The starting design is a 77-residue helical minibinder aimed at an isochorismatase from Rhodobacterales, possibly just one domain of that protein.

Target sequence: MTVKTDLSPAWLAARVQKMIEDDCDIDPAENLVLYGLDSIAVMTFSSELKQMGVEASFEELAREPTLDAWWALIQPRL

Starting binder: NARERRRRMKIRRLRKIFERMKEYVQATGLVKEMVVYIGMLAKAAEEEDDPEIKAVLRELIRKLKVLVPQERRRLAQ

Modelled complex:
């Protein structure tokens, strides 16, 4: 079970890598849509974060879907 | 070259996602997720500097926007 004190940029990158099911290196500033991310995956991820106690809404995550933006959203809410 | 390969891979991924989202909406009738996806594509297109990728993004947005009204009408019946 993942707890929010275990979250890190490395964890985020690994989790997103699993969501896109592709072995490519992800540029942390690039829009994740270009790597195969869809809105269903974003909704699932938002729910996962909420279960860990991190409130990051679907709308907030979808606004700028990059690793950099997501970590900037998550980090202050840990 | 490496740049051209990355462009082709991005275009391939975008076309694959488009078909998956189309099938999802046709199977489930959940239009809201398509509307959000259109928004994500639009932001990607606005920020994209590569004209070929930008054109693909805009084409996919256009195609999805046709599907949204058709499915909303079907669900209202």
């Amino acid at each position: 079970m993942t707890v929010k004190t275990d979250l890190s940029p490395a964890w985020l990158a690994a989790r997103v890598q699993k969501m896109i099911e592709d072995d490519c290196d992800i540029d942390p500033a690039e829009n994740l849509v270009l790597y195969g991310l869809d809105s269903i995956a974003v909704m699932t991820f938002s729910s996962e974060l909420k279960q860990m106690g991190v409130e990051a809404s679907f709308e907030e995550l979808a606004r700028e879907p990059t690793l950099d933006a997501w970590w900037a959203l998550i980090q202050p809410r840990l | 070259n490496a740049r051209e390969r990355r462009r082709r891979m991005k275009i391939r991924r975008l076309r694959k996602i488009f078909e998956r989202m189309k099938e999802y909406v046709q199977a489930t009738g959940l239009v809201k997720e398509m509307v959000v996806y259109i928004g994500m594509l639009a932001k990607a297109a606005e920020e994209e500097d590569d004209p070929e990728i930008k054109a693909v993004l805009r084409e996919l947005i256009r195609k999805l926007k046709v599907l949204v009204p058709q499915e909303r009408r079907r669900l209202a019946q």

All structures and outcomes here are computed predictions, with no experiment behind them.

Two binder helices lie against the target. On helix 1, K10, R13 and R20 form salt bridges with the target's E30, D22 and D38, while M21 and Y24 touch its I40. On helix 2, V36 meets target F58, and M40 settles among target V33, S39, A62 and P65. Each variant is built on and compared with the reference, the best design so far.

What does Y24D do on helix 1? It is expected to help, and it becomes the reference. Aspartate keeps tyrosine's contact with target I40 but sits near the like-charged target D38. Binder Y37 gains a hydrogen bond to the backbone of target L37, so adjustments elsewhere may outweigh the repulsion.

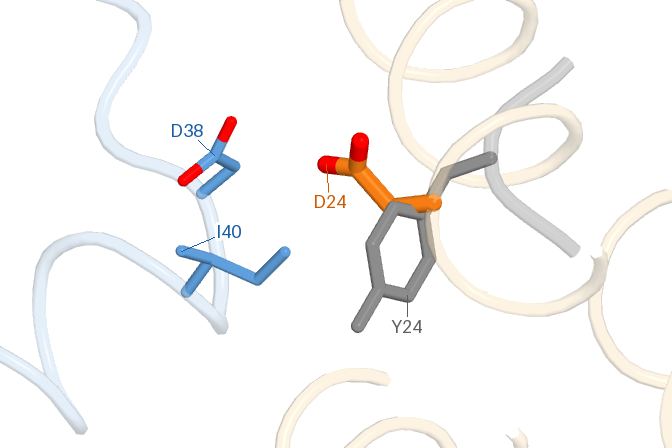
Y24D, with the old side chain gray, the new one orange, and target D38 and I40 blue. In every panel, a dashed line is a polar contact in that particular model; only those that persist from model to model count as bonds in the text.

How does M40Q fare on helix 2? Predicted affinity is much lower. Glutamine hydrogen-bonds to the target's N31 and the backbone of its A62 and R63, but gives up methionine's packing against target V33 and A62. The new bonds apparently cannot replace that nonpolar fit.

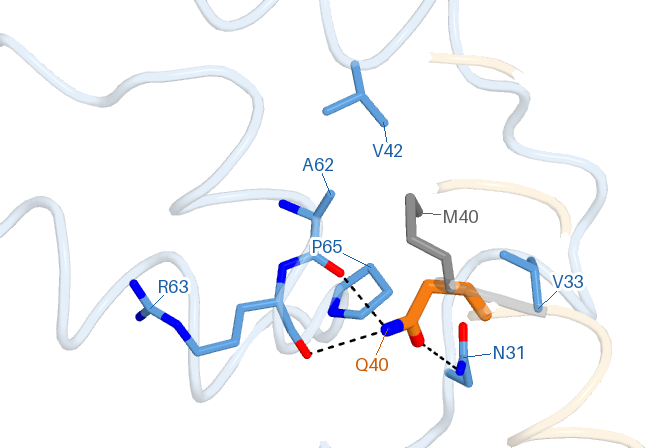
M40Q among target N31, V33, V42, A62, R63 and P65.

What about M21T on helix 1? The calculation strongly disfavors it. Methionine only grazes target D38 and S39, and threonine only D38. Binder R20 loses its hydrogen bond to the backbone of target G36, and threonine's branched side chain may also suit the helix poorly.

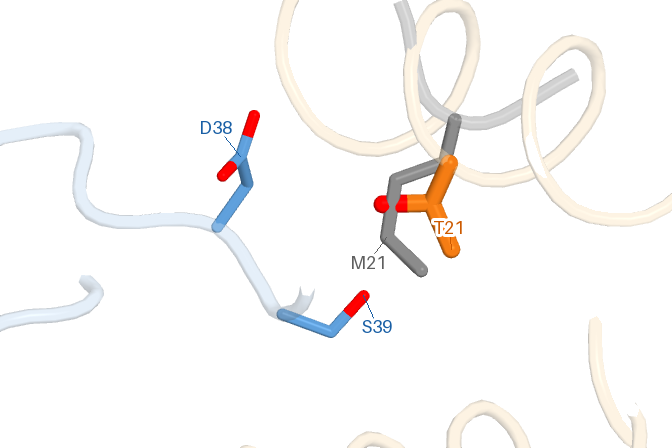
M21T beside target D38 and S39.

What follows from K10G, earlier on that helix? It is predicted to destabilize the complex greatly. Glycine loses both the salt bridge to target E30 and the contact with target L34, and its flexibility probably weakens the helix.

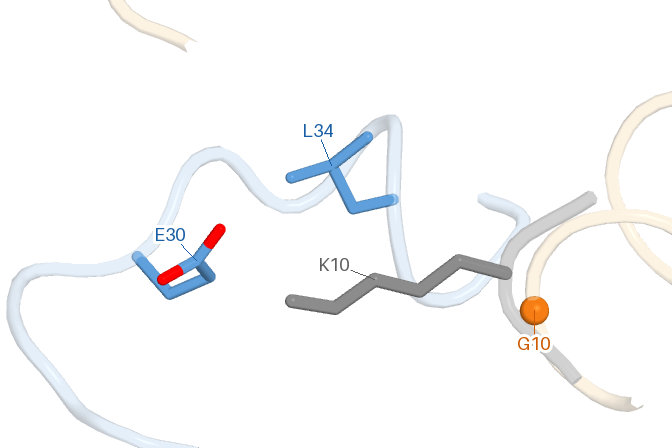
K10G with target E30 and L34.

Does E33D on helix 2 make a difference? It is expected to hurt. Both acids touch target M43 and F58, so the contacts do not explain the result.

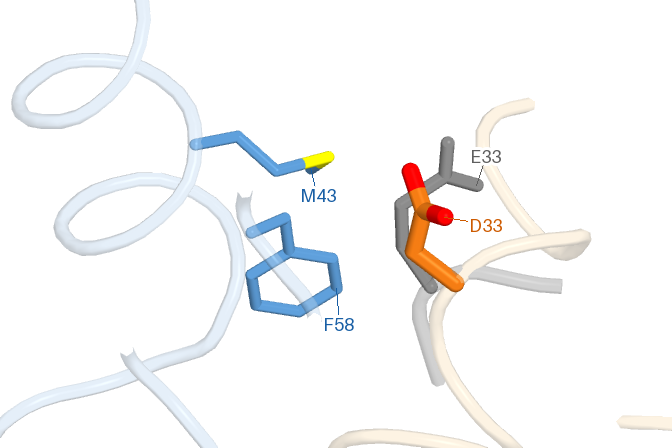
E33D next to target M43 and F58.

What happens with N1S+E23R+E33L+V36T? By the model, this variant is far less likely to bind, and it cannot be placed reliably. In the reference, binder N1 and E23 make no lasting target contact, while E33 and V36 both meet target F58. No single change can be blamed.

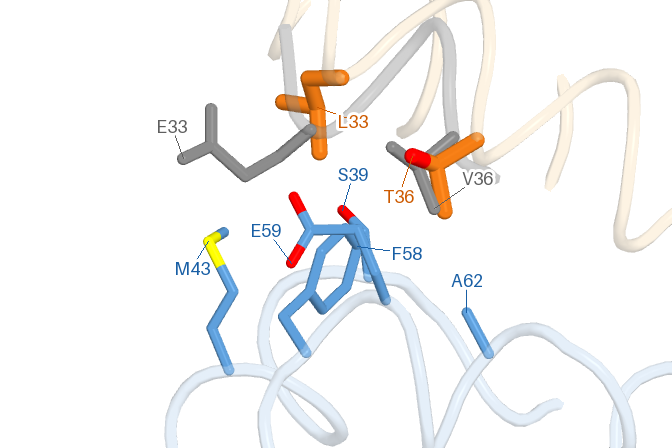
E33L and V36T with target S39, M43, F58, E59 and A62.

How does D24A compare? Predicted affinity is lower. Alanine removes the like charge beside target D38, but also the contact with target I40, and binder Y37 loses its bond to the backbone of target L37. Relieving the repulsion seems not to repay those losses.

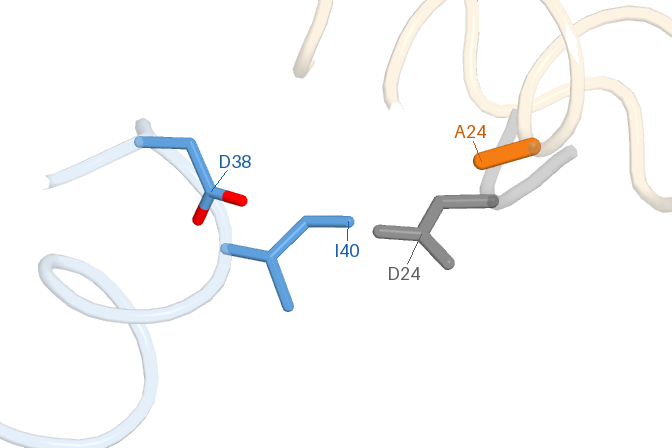
D24A near target D38 and I40.

Where does Y37N+L41F+K43E+E48W land? It is strongly disfavored by the calculation. On helix 2, N37 hydrogen-bonds to target S39 in place of tyrosine's broad contact with target V33, L37, D38 and S39. Binder F41 still meets target V33, E43 leaves target E64, and W48, in a loop, reaches target E30 and L34. Losing the tyrosine is a plausible cost, but it is not tested alone.

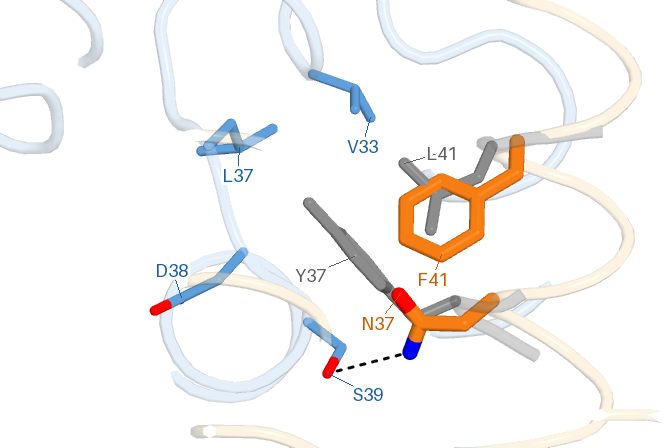
Y37N and L41F with target V33, L37, D38 and S39.

What does K10V bring? Predicted affinity is about the same, and the reference keeps lysine. Valine loses the salt bridge to target E30 but still touches target L34, which may be enough in this setting.

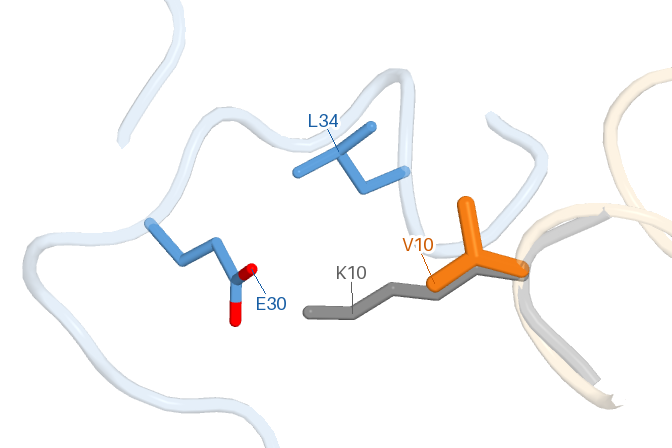
K10V beside target E30 and L34.

And K10L? It is expected to hurt badly. Leucine also touches target L34, so that contact alone cannot account for valine's result. Here binder R20 loses its bond to the backbone of target G36, suggesting that leucine shifts how helix 1 sits.

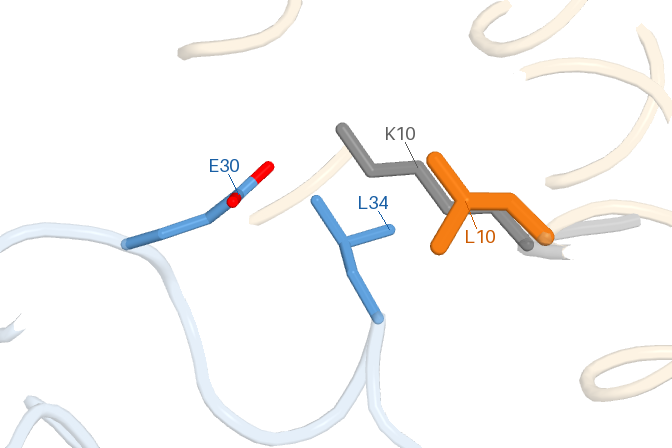
K10L beside target E30 and L34.

What is the effect of E48D, in the loop after helix 2? The calculation has no clear preference, and the change is not kept. Glutamate just brushes target L34, while aspartate lies near the like-charged target E30, apparently at little cost.

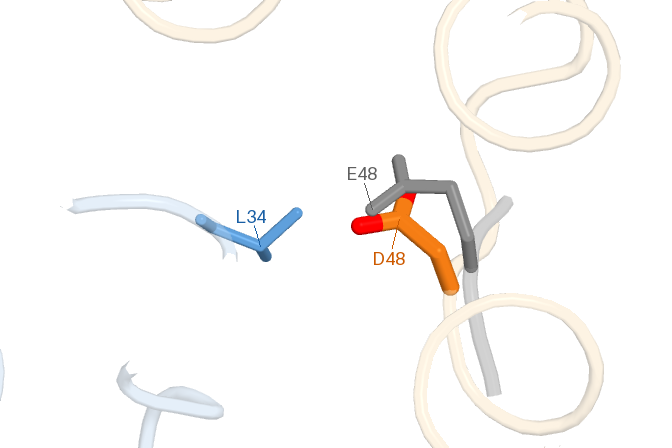
E48D near target L34.

How about R13V on helix 1? It is predicted to stabilize the complex and joins Y24D in the reference. Valine gives up a salt bridge to target D22 and a hydrogen bond to the backbone of target L34, yet stays against target Y35 and G36. Binder M9 also gains contact with target C24. A compact nonpolar group may fit here more economically than a long, flexible, charged one.

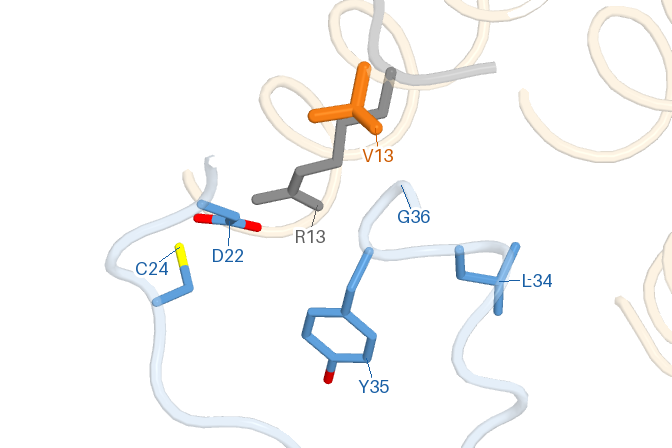
R13V with target D22, C24, L34, Y35 and G36.

What comes of V13F+D24F+K43Q+L57W? Predicted affinity is far lower, with no dependable bound arrangement. Large rings replace binder V13, D24 and helix 3's L57, which lay against target Y35, I40 and L34 respectively, while K43 only skimmed target R63. Crowding is possible, but the changes cannot be separated.

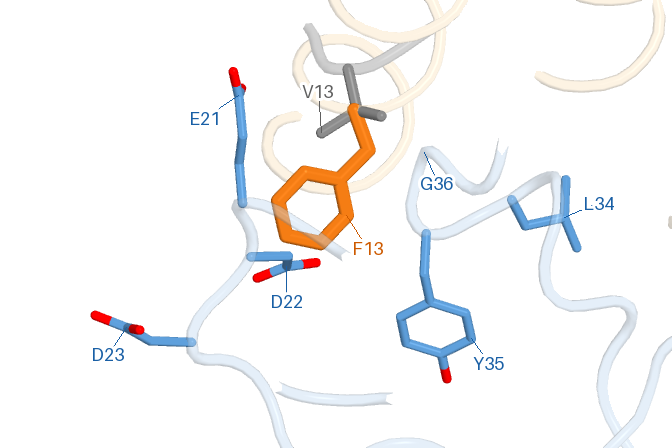
V13F drawn in the reference's pose, with target D22, L34, Y35 and G36.

What does K10V do now that V13 is present? It is expected to hurt. Valine again keeps target L34 and loses target E30, and this time binder Y37 also loses its bond to the backbone of target L37. With the R13 salt bridge gone, the one from K10 may matter more.

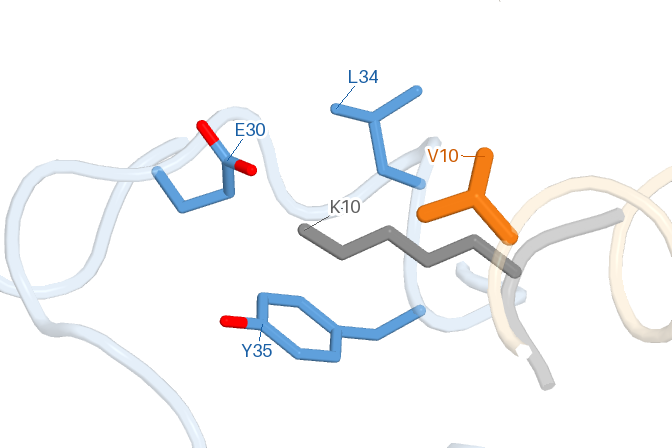
K10V with target E30, L34 and Y35.

How does K10R+I17A+A27R+E33L fare? The calculation favors it, and all four changes enter the reference. On helix 1, R10 keeps lysine's partners, A17 rests against target G36, and R27 has no lasting contact. On helix 2, L33 retains target M43 and F58, adds target S39 and I40, and hydrogen-bonds to S39 through its backbone. Leucine plausibly suits this largely nonpolar patch, but the credit belongs to the group, and E33L also appeared in a strongly disfavored combination.

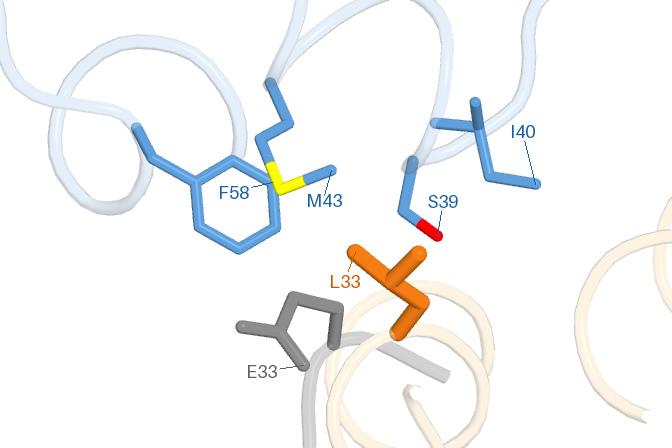
E33L among target S39, I40, M43 and F58.

What about R10V in this setting? Predicted affinity is essentially unchanged, so arginine stays. The contact with target L34 survives and the salt bridge to target E30 goes. Perhaps the remodelled interface depends less on that bridge.

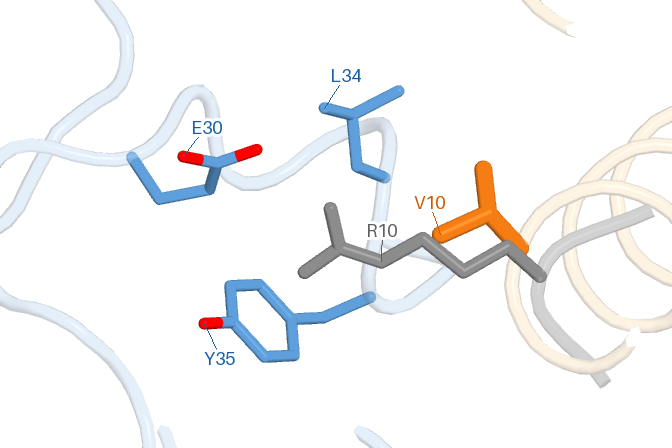
R10V with target E30, L34 and Y35.

What does K16Y do on helix 1? By the model, the variant is much less likely to bind, and its placement is uncertain. Lysine formed a salt bridge with target E21. A bulky, neutral tyrosine cannot supply that charge, which may explain the loss.

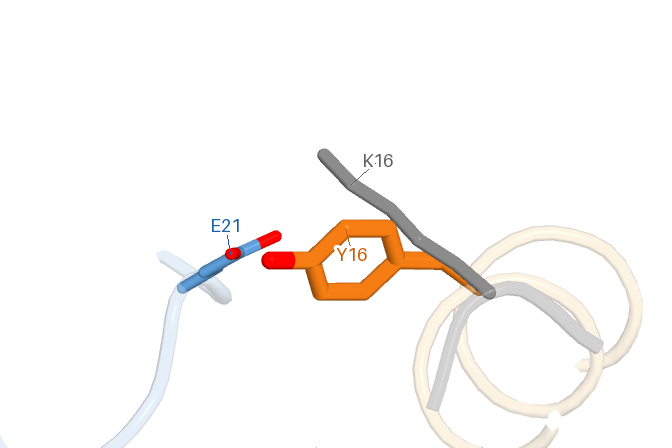
K16Y drawn in the reference's pose, with target E21.

And L14S+D24Y+L30F+E48W? It is predicted to destabilize the complex severely, leaving no trustworthy model of the interface. In the reference, binder L14 meets target L34 and D24 meets target I40, while loop residues L30 and E48 lightly touch target M43 and L34. Lost packing or added bulk could each contribute.

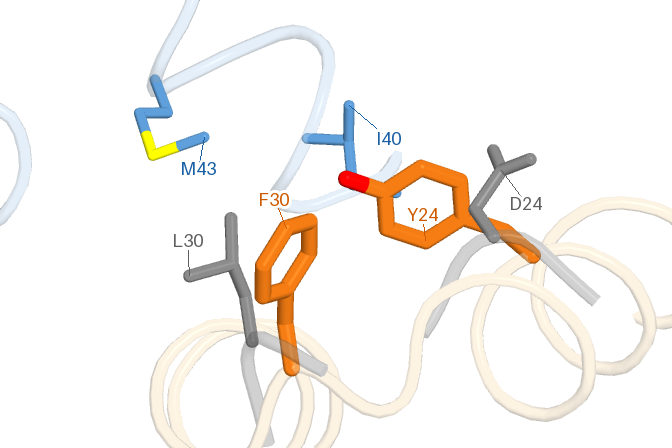
D24Y and L30F drawn in the reference's pose, with target I40 and M43.

The best design overall carries K10R+R13V+I17A+Y24D+A27R+E33L. Its interface is modelled with confidence, and its predicted affinity is far higher than that of the start.

Final binder: NARERRRRMRIRVLRKAFERMKEDVQRTGLVKLMVVYIGMLAKAAEEEDDPEIKAVLRELIRKLKVLVPQERRRLAQ

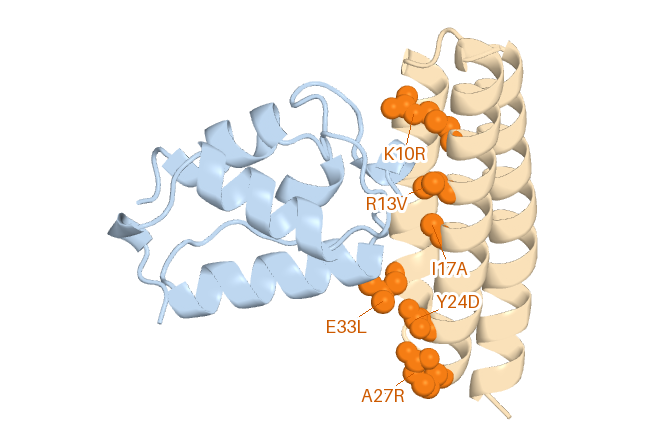
The final complex, with the target pale blue, the binder pale orange, and side chains that differ from the start as orange spheres.

The predictions favor a binder whose first helix offers positive charges to the target's acidic loops: K16 to target E21, R20 to target E21 and D38, and lysine or arginine at position 10 to target E30. Valine can stand in at position 10 in some backgrounds. The same helix does better with valine than arginine at 13, against target Y35, and with aspartate than tyrosine or alanine at 24, against target I40.

On the second helix, the predictions favor nonpolar M40 among target V33, A62 and P65. They also support L33 against target M43 and F58 and Y37 beside target D38, though only through combined changes. They disfavor glycine or leucine at binder position 10, tyrosine at 16, threonine in place of M21, aspartate at 33 and glutamine at 40, along with every tested combination that introduces several large aromatic side chains.